Supplementary Note: Sequence edits to a nanobody against the regulatory protein TetR of Parasphaerochaeta coccoides

Target, regulatory protein TetR from Parasphaerochaeta coccoides (possibly one domain of it): MKIDKRITTTRESLKRSLLKIMREEPIFRIAVKDICKRANVSRGTFYLHYRSPYDLLEEIEDELFADIKAVVDKDLGPGPDMVRFFRDILKVLLKHQDTIIVNFSTHGHLRVQATISSLIHDRMVGIWRYEFPDVGFDLLEYAYAFCAGGALGIVNAWGRGGFVENPDDVARLILLLGGGIDTTFAHTKGNWNIRTLQQSEPFHEPQNSPA
Starting nanobody, numbered, like the target, sequentially along the chain shown: QVQLVESGGGLVQAGGSLRLSCAASGRTRFIRSMGWFRQAQGKEREFVATIRLKVGITYYTNSVKGRFTISRDDATNTVYLQMNSLKPEDTAIYYCAAREPRRMYDYRIPEFYNYWGQGTQVTVSS

Folding the sequences together gives this model.
């Protein structure tokens, strides 16, 4: 029985063509005819698979998101190995580097970054709530935003440098820089949030105060 | 071009469960997300839950997290909302909605959904 490999090759050619054009043009300027011309595919064939360039882009992004979700489901259980988690995430980003490069070169698609964050947020904050039940929700949200923003910044720098460093080293760097968050949680009393920072005990000598 | 038919609504006691279904028909191959909104008497329609069909990523409004589960059956083009631990505050008409790809969207905003069902009543007695 013959397998029609043209269908698979056609979709991949369309995806590569869109991503290549998007390095130079914002998606709203890209017409179906431009994608088809680069991919050497008819417009009729495009419309068999996709309604618009946005439909094609959403499929490209969904492939990335599915791979991220699989890592989260696999690695972010109870007592997670965070080195493995970040390494596996970075390997997914390498697999999808053409998508990542496009997103970083155009001030980022906030939708892509927000979606990746949403895939990770509830699992990570849930782990923190279990490990540090006395830490207030506001602090956990700021800590997540800080760690996610920092990790994104490191990924951006890694990508602009051509993805030269191996994922293990980049994962360890993310964890090294973010590791102070757990220490902060361990030293925080009660429901600490940004409104109580001026009332909080700064880092001092071990507890000397009367109870 | 896309028709959404809800079912599974009804009357239930507080603490009970219901399962809503939404069957999609017509030109469904371009639908990227399906979800549920609800409208209580005298209130605006509000977001409840949505699922990105290809990848299974789900989003919930905060008041239903942990109690409601949205799921899909790709073979039947059907999306389900399993509603557990129901409260009187959950009483509303529940609408199924479907979204096609677009340049910008927010999954919480009704205006970004292209197709709507007629709604099914859920009533939770105290």
């Amino acid at each position: 029985m013959k397998i029609d490999k043209r269908i698979t090759t056609t979709r991949e050619s369309l995806k590569r063509s869109l991503l290549k054009i998007m390095r130079e043009e914002p998606i709203f300027r890209i017409a179906v005819k431009d994608i088809c011309k680069r991919a050497n595919v008819s417009r009729g064939t495009f419309y068999l698979h996709y309604r618009s360039p946005y439909d094609l882009l959403e499929e490209i992004e969904d492939e990335l998101f599915a791979d991220i979700k699989a890592v989260v489901d696999k690695d972010l259980g109870p007592g997670p190995d965070m080195v493995r988690f970040f390494r596996d995430i970075l390997k997914v980003l390498l697999k999808h580097q053409d998508t990542i490069i496009v997103n970083f070169s155009t001030h980022g698609h906030l939708r892509v970054q927000a979606t990746i964050s949403s895939l990770i947020h509830d699992r990570m904050v849930g782990i923190w709530r279990y490990e540090f039940p006395d830490v207030g929700f506001d602090l956990l949200e700021y800590a997540y935003a800080f760690c996610a923003g920092g990790a994104l910044g490191i990924v951006n720098a890694w990508g602009r440098g051509g993805f030269v460093e191996n994922p293990d080293d980049v994962a360890r760097l993310i964890l090294l820089l973010g590791g102070g968050i757990d220490t902060t949680f361990a030293h925080t009393k009660g429901n600490w949030n940004i409104r109580t920072l001026q009332q909080s005990e700064p880092f001092h000598e071990p507890q000397n105060s009367p109870a | 071009q896309v028709q959404l038919v809800e079912s599974g609504g009804g009357l239930v006691q507080a603490g009970g469960s219901l399962r809503l279904s939404c069957a999609a028909s017509g030109r469904t191959r371009f639908i990227r997300s399906m979800g549920w909104f609800r409208q209580a008497q005298g209130k605006e329609r509000e977001f409840v839950a949505t699922i990105r069909l290809k990848v299974g990523i789900t989003y919930y409004t905060n008041s239903v997290k942990g109690r409601f589960t949205i799921s899909r059956d790709d073979a039947t083009n059907t999306v389900y909302l399993q509603m557990n631990s129901l409260k009187p505050e959950d009483t509303a008409i529940y609408y199924c909605a479907a979204r096609e790809p677009r340049r910008m969207y927010d999954y919480r905003i009704p205006e970004f959904y292209n197709y709507w069902g007629q709604g099914t009543q859920v009533t939770v007695s105290s």

All structures and all effects on binding described here were computed with predictive models; none was measured at the bench.

1. The first design carried R103E, in CDR3. With this edit, the binder was predicted to bind the target more avidly than the starting design, and it became the baseline. In the starting model, the binder's R103 lay against F28 and Y54 of the target. E103 kept both neighbors, and its backbone gained a hydrogen bond to the target's R111. A plausible reason is charge: an acidic side chain should be more at ease than an arginine close to R111.

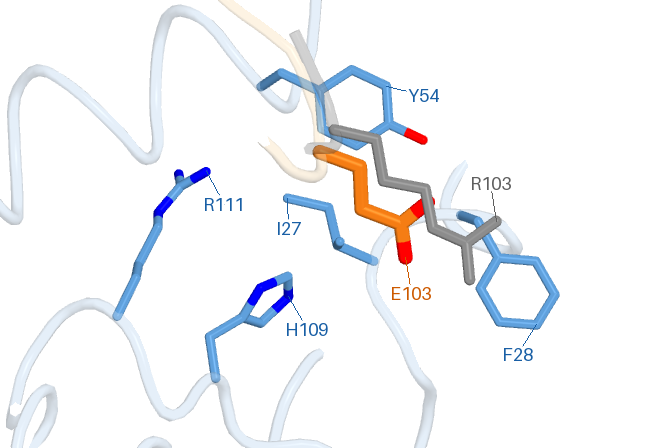
Close-up of R103E, with the old side chain in gray, the new one in orange and target residues I27, F28, Y54, H109 and R111 in blue. Only one of the repeated predictions is pictured each time, with dashes for its possible hydrogen bonds; some don't hold up in repeat predictions, and the text doesn't count them.

2. The second design added K54R, in CDR2. With this edit in place, the binder's engagement with the target was predicted to be enhanced, and the edit was carried forward. K54 had formed a salt bridge with the target's E59. R54 instead paired with D55 while resting against E59. The binder's R32 gave up some contacts nearby, including a salt bridge with D62. Both side chains are positively charged and suit this acidic stretch of the target, but arginine's broader charged group may engage neighboring acids more effectively.

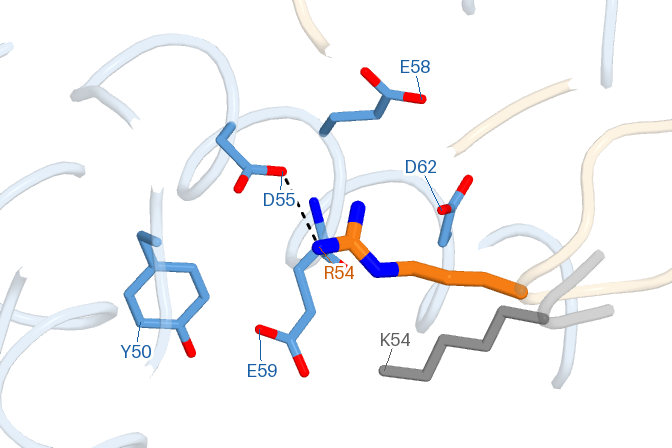
Close-up of K54R with target residues Y50, D55, E58, E59 and D62.

3. The third design combined Y59A, in CDR2, with R102T, in CDR3. Relative to the baseline, the pair was predicted to be beneficial for binding the target, and both edits were kept. Neither position had been doing much: Y59 only grazed the target's T115, and R102 only grazed Y54. A59 made no steady contact, and T102 stayed at the edge of Y54. Elsewhere, the binder's R52 came to rest against F65. That contact may have helped, but the contacts do not clearly explain the gain, and the two edits were not tested apart.

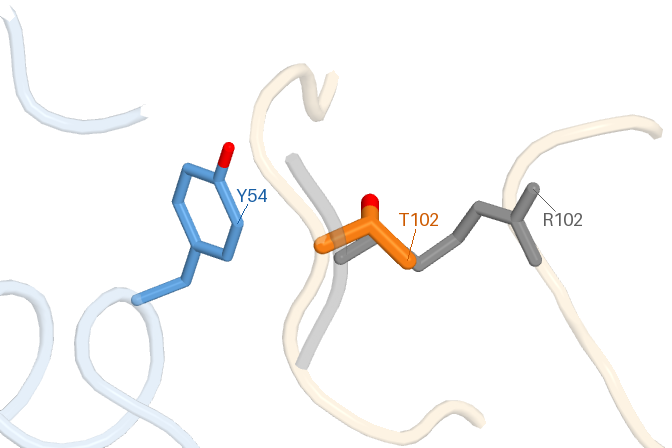
Close-up of R102T with target residue Y54.

4. The next design tested S33T, in CDR1. S33T vs. the baseline, predicted binding: advantage to the baseline, which therefore stood. Neither S33 nor T33 touched the target steadily, so any effect was indirect. In the new model, the binder's R54 lost its salt bridge with D55 and its contact with E59, while R32 gained a salt bridge with E59 and P101 settled against Y54. The extra methyl group of threonine may have disturbed the neighboring arginines.

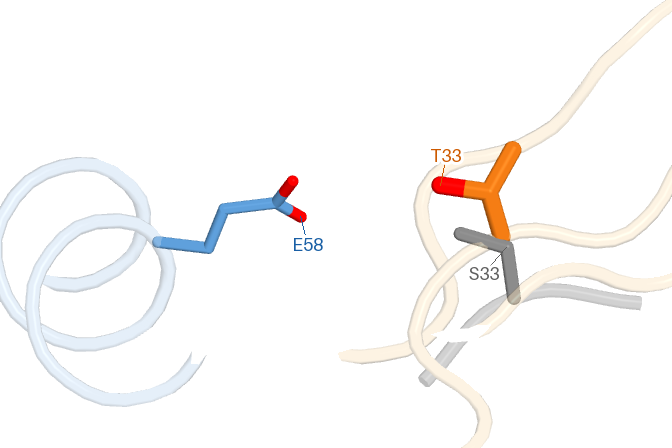
Close-up of S33T with target residue E58.

5. This design tested R27K, in CDR1. With this edit, the overall complex seemed, by prediction, about as tightly bound as before, and the baseline was left unchanged. R27 sat near the target's R51, a pairing of like charges that offers no attraction. K27 made no steady contact. Since the edit kept the positive charge and R27 had no favorable partner to lose, little change would be expected.

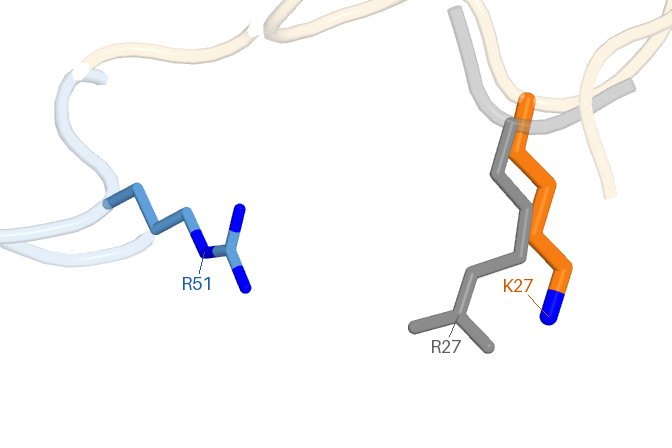
Close-up of R27K with target residue R51.

6. This design tested V55L, in CDR2. With this edit, the binder was predicted to hold the target much less firmly, and the edit was dropped. V55 lay against D62 and A66 on a helical part of the target, and L55 was modelled against the same two residues. The listed contacts therefore do not account for so large a loss. One possible reason is size: leucine is bulkier than valine and may fit poorly in a tight space.

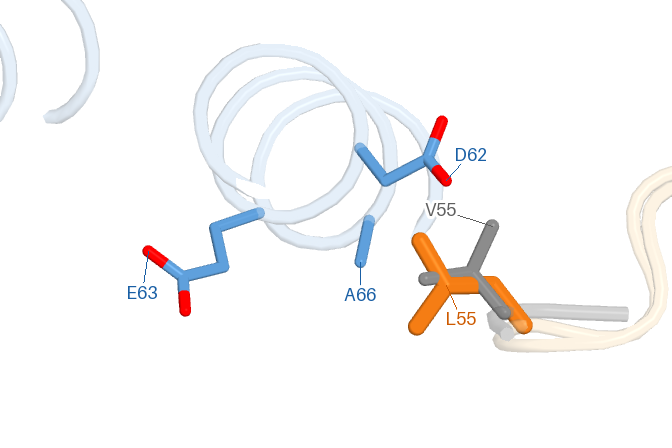
Close-up of V55L with target residues D62, E63 and A66.

7. This design tested M104W, in CDR3. With this edit, the binder was predicted to bind the target about as well as before, so the baseline stayed in place. M104 made only marginal contact with the target's R111, and W104 made no steady contact at all. Tryptophan offers a large aromatic surface, but here it apparently found nothing on the target to cover.

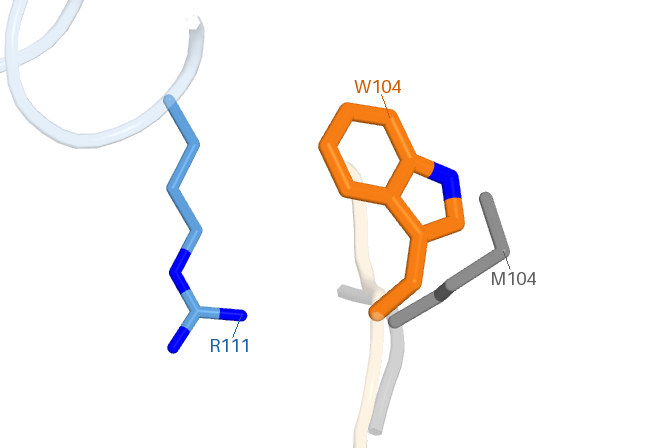
Close-up of M104W with target residue R111.

8. This design tested T102Y, in CDR3. With tyrosine here, the binder's engagement with the target was predicted to be largely preserved, and T102 was retained. Both T102 and Y102 merely brushed the target's Y54. The position appears to lie at the rim of the contact, where even a much larger aromatic side chain gained no real hold.

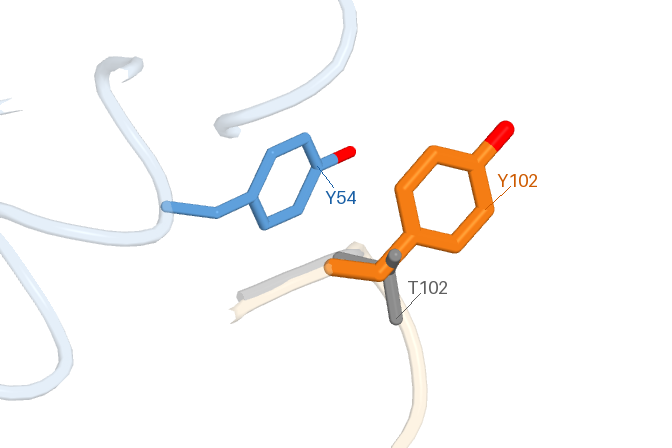
Close-up of T102Y with target residue Y54.

9. This design paired R32S, in CDR1, with I57V, in CDR2. Relative to the baseline, the pair was predicted to be detrimental to binding the target, and neither edit was kept. R32 had formed a salt bridge with D55 and a hydrogen bond to the backbone of H49; S32 kept only a hydrogen bond, to E58. I57 had touched F65 and L119, whereas the smaller V57 reached only L119. Loss of charge and loss of greasy surface could each have contributed, and this design cannot separate them.

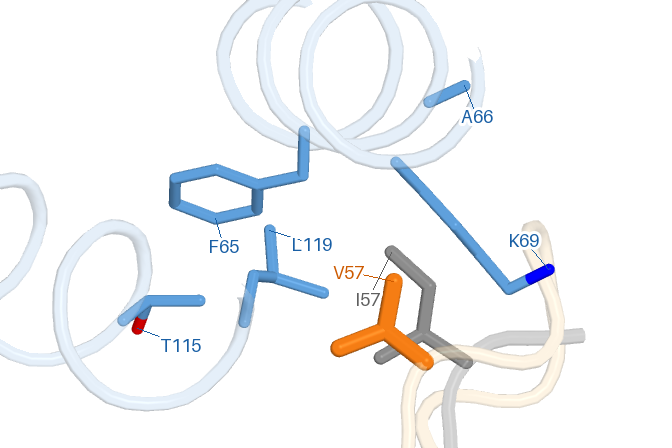
Close-up of I57V with target residues F65, A66, K69, T115 and L119.

10. This design tested E100D, in CDR3. E100D vs. the baseline, predicted binding: close to a tie, so E100 was retained. E100 formed a salt bridge with the target's R51, and D100 formed the same one while also lying against R51. Nearby, M104 gained contacts with Y54 and R111, while E103 lost its contact with Y54. The shared negative charge probably matters more here than the length of the side chain.

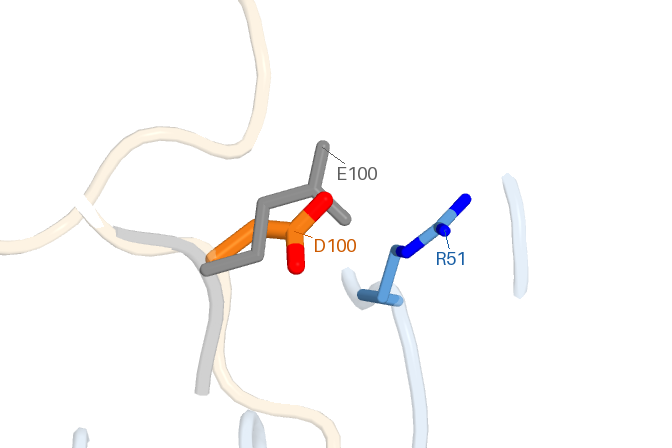
Close-up of E100D with target residue R51.

11. This design tested R32N, in CDR1, on its own. With this edit, the overall complex seemed, by prediction, more loosely bound, and R32 stayed. The salt bridge with D55 and the hydrogen bond to the backbone of H49 both disappeared, leaving N32 with a hydrogen bond to E58. New contacts elsewhere, such as I57 against K69 and P101 against Y54, did not make up the difference. Asparagine is polar but uncharged, so it cannot replace arginine's attraction to an acidic surface.

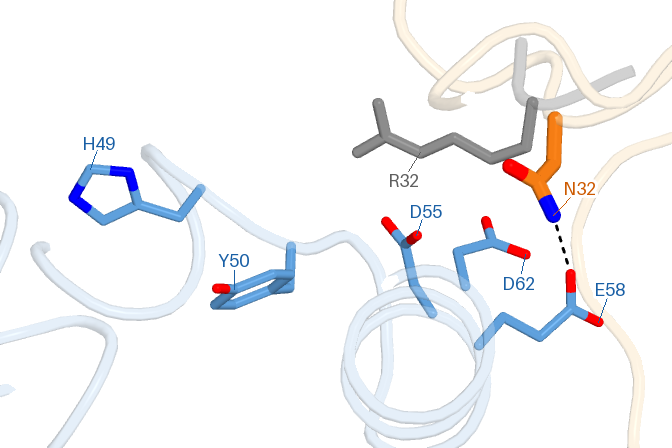
Close-up of R32N with target residues H49, Y50, D55, E58 and D62.

12. This design joined R32Y, in CDR1, to T102M, in CDR3. With both edits, the binder was predicted to hold the target far less firmly, and the baseline stood. Y32 stayed beside D55 and formed a hydrogen bond with it, but the salt bridge was gone. The backbone of M102 gained a hydrogen bond to R111, while the binder's R54 lost its salt bridge with E59. Losing positive charge at position 32 probably contributed, as the R32N result suggests, but the share due to T102M is unknown.

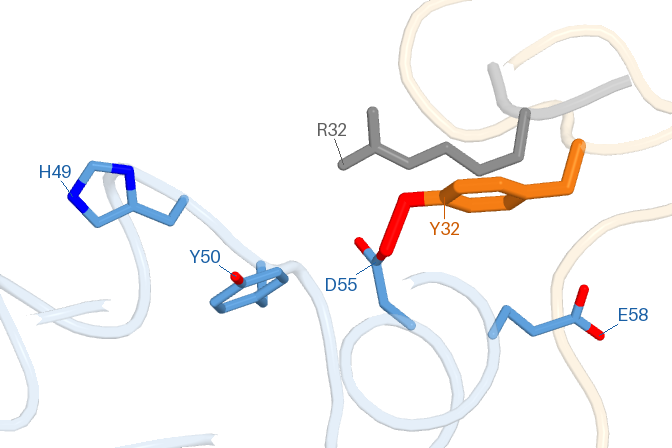
Close-up of R32Y with target residues H49, Y50, D55 and E58.

13. This design tested F30L, in CDR1. With this edit, the binder was predicted to bind the target less avidly, and F30 was kept. F30 lay against Y50 and R51 in a loop of the target. L30 lost Y50 and kept only a faint contact with R51. Leucine is greasy too, but it lacks the flat aromatic ring that probably suits a tyrosine and an arginine.

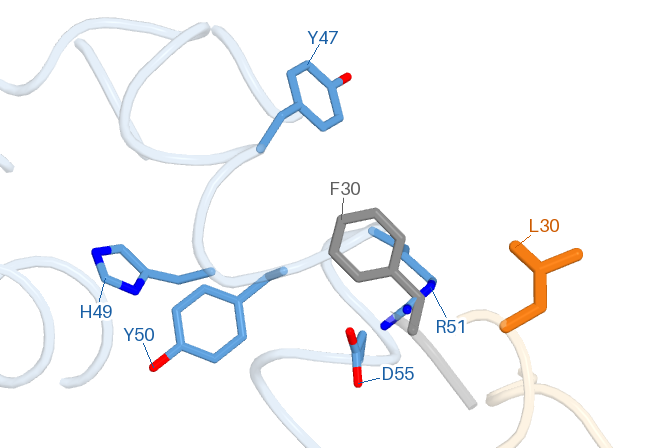
Close-up of F30L with target residues Y47, H49, Y50, R51 and D55.

14. This design combined two neighboring CDR2 edits, R54Y and V55L. With both in place, the binder's engagement with the target was predicted to be severely impaired, and neither was adopted. R54 had formed salt bridges with D55 and E59; Y54 instead formed hydrogen bonds with K15 and E63. L55 touched E63 and A66, and R52 lost its contact with F65. V55L had already been predicted to be very harmful alone, so it may explain much of the loss. The effect of R54Y remains unresolved.

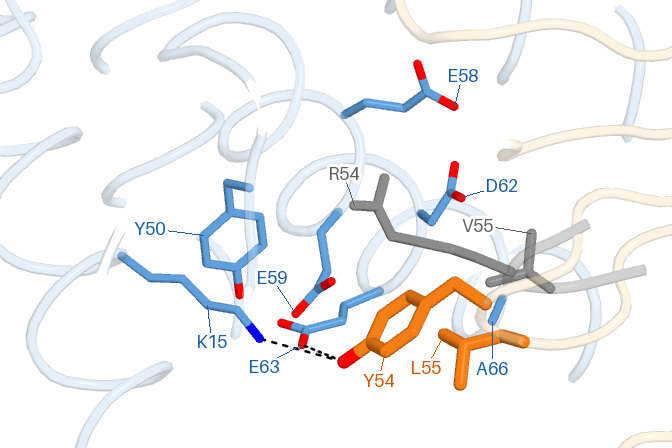
Close-up of R54Y and V55L with target residues K15, Y50, E58, E59, D62, E63 and A66.

15. This design changed two CDR3 positions, R99H and P101D. Relative to the baseline, the pair was predicted to be strongly detrimental to binding the target, and it was rejected. R99 had formed a salt bridge with E58, and P101 had rested against D55 and E58. Neither H99 nor D101 could be placed with confidence, so their new contacts are unknown. Charge offers a likely reason: the pair weakens a positive group and adds a negative one beside acidic residues. The two effects cannot be told apart.

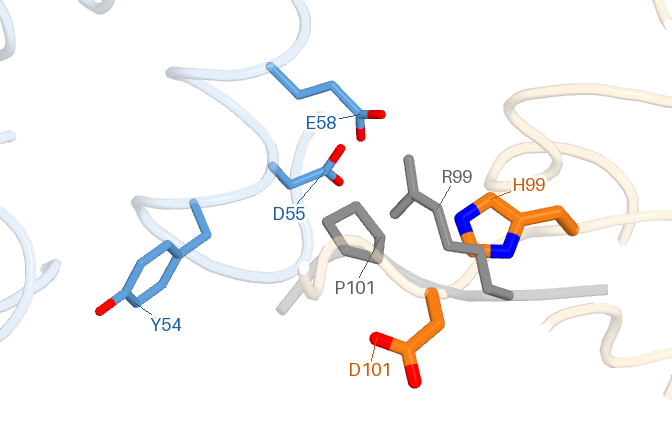
Close-up of P101D and R99H with target residues Y54, D55 and E58.

16. This design combined F30M, in CDR1, with T102L, in CDR3. The pair vs. the baseline, predicted binding: advantage to the baseline, which was again retained. M30 stayed against R51 but lost Y50, while L102, like T102, only skimmed Y54. The loss of the aromatic ring at position 30 is the likelier cause, in line with F30L, though T102L was not tested alone.

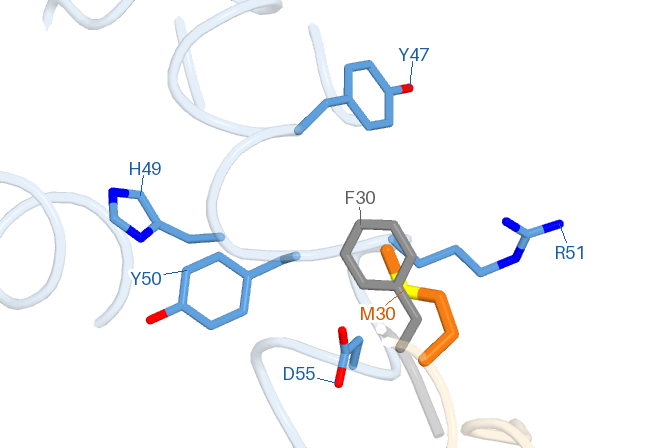
Close-up of F30M with target residues Y47, H49, Y50, R51 and D55.

The best design overall was therefore the one reached with R103E, K54R, Y59A and R102T together, predicted to bind far better than the starting nanobody: QVQLVESGGGLVQAGGSLRLSCAASGRTRFIRSMGWFRQAQGKEREFVATIRLRVGITAYTNSVKGRFTISRDDATNTVYLQMNSLKPEDTAIYYCAAREPTEMYDYRIPEFYNYWGQGTQVTVSS

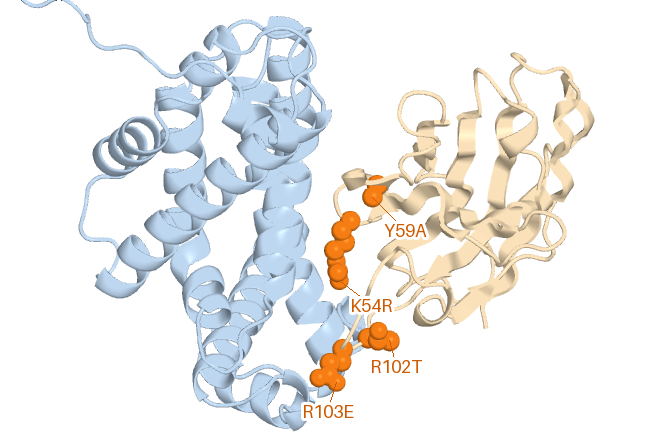
The whole final complex, with the target in pale blue, the binder in pale orange and the side chains that differ from the start as orange spheres.

Taken together, the predictions favor a binder that meets the acidic helical surface of this target (D55, E58, E59 and D62) with positive charge. Position 32 calls for arginine: asparagine alone was predicted to be worse, and serine and tyrosine also fared worse, though each came with a second edit. At position 54, arginine was favored over lysine; tyrosine was tried only alongside the harmful V55L. R52 and R99 also form salt bridges here, as K65 does with D122, but R52 and K65 were never varied and R99 was changed only together with P101.

Where the target turns basic, acids are favored. Position 100 needs a negative charge facing R51, and glutamate and aspartate served about equally well. Glutamate was preferred to arginine at position 103, near R111.

Greasy contacts need the right shape. Position 30 favors phenylalanine against Y50 and R51, and position 55 favors valine over the bulkier leucine. I57 lies against F65 and L119, and trimming it remains a doubtful step because it was tested only with R32S. Positions 27, 102 and 104 tolerated the single changes tried, so they offer freedom but little evident gain. The predictions advise against removing positive charge at position 32, enlarging V55, or adding even a methyl group at S33. Placing an acid at position 101, beside D55 and E58, also looks unwise, though that edit was never isolated.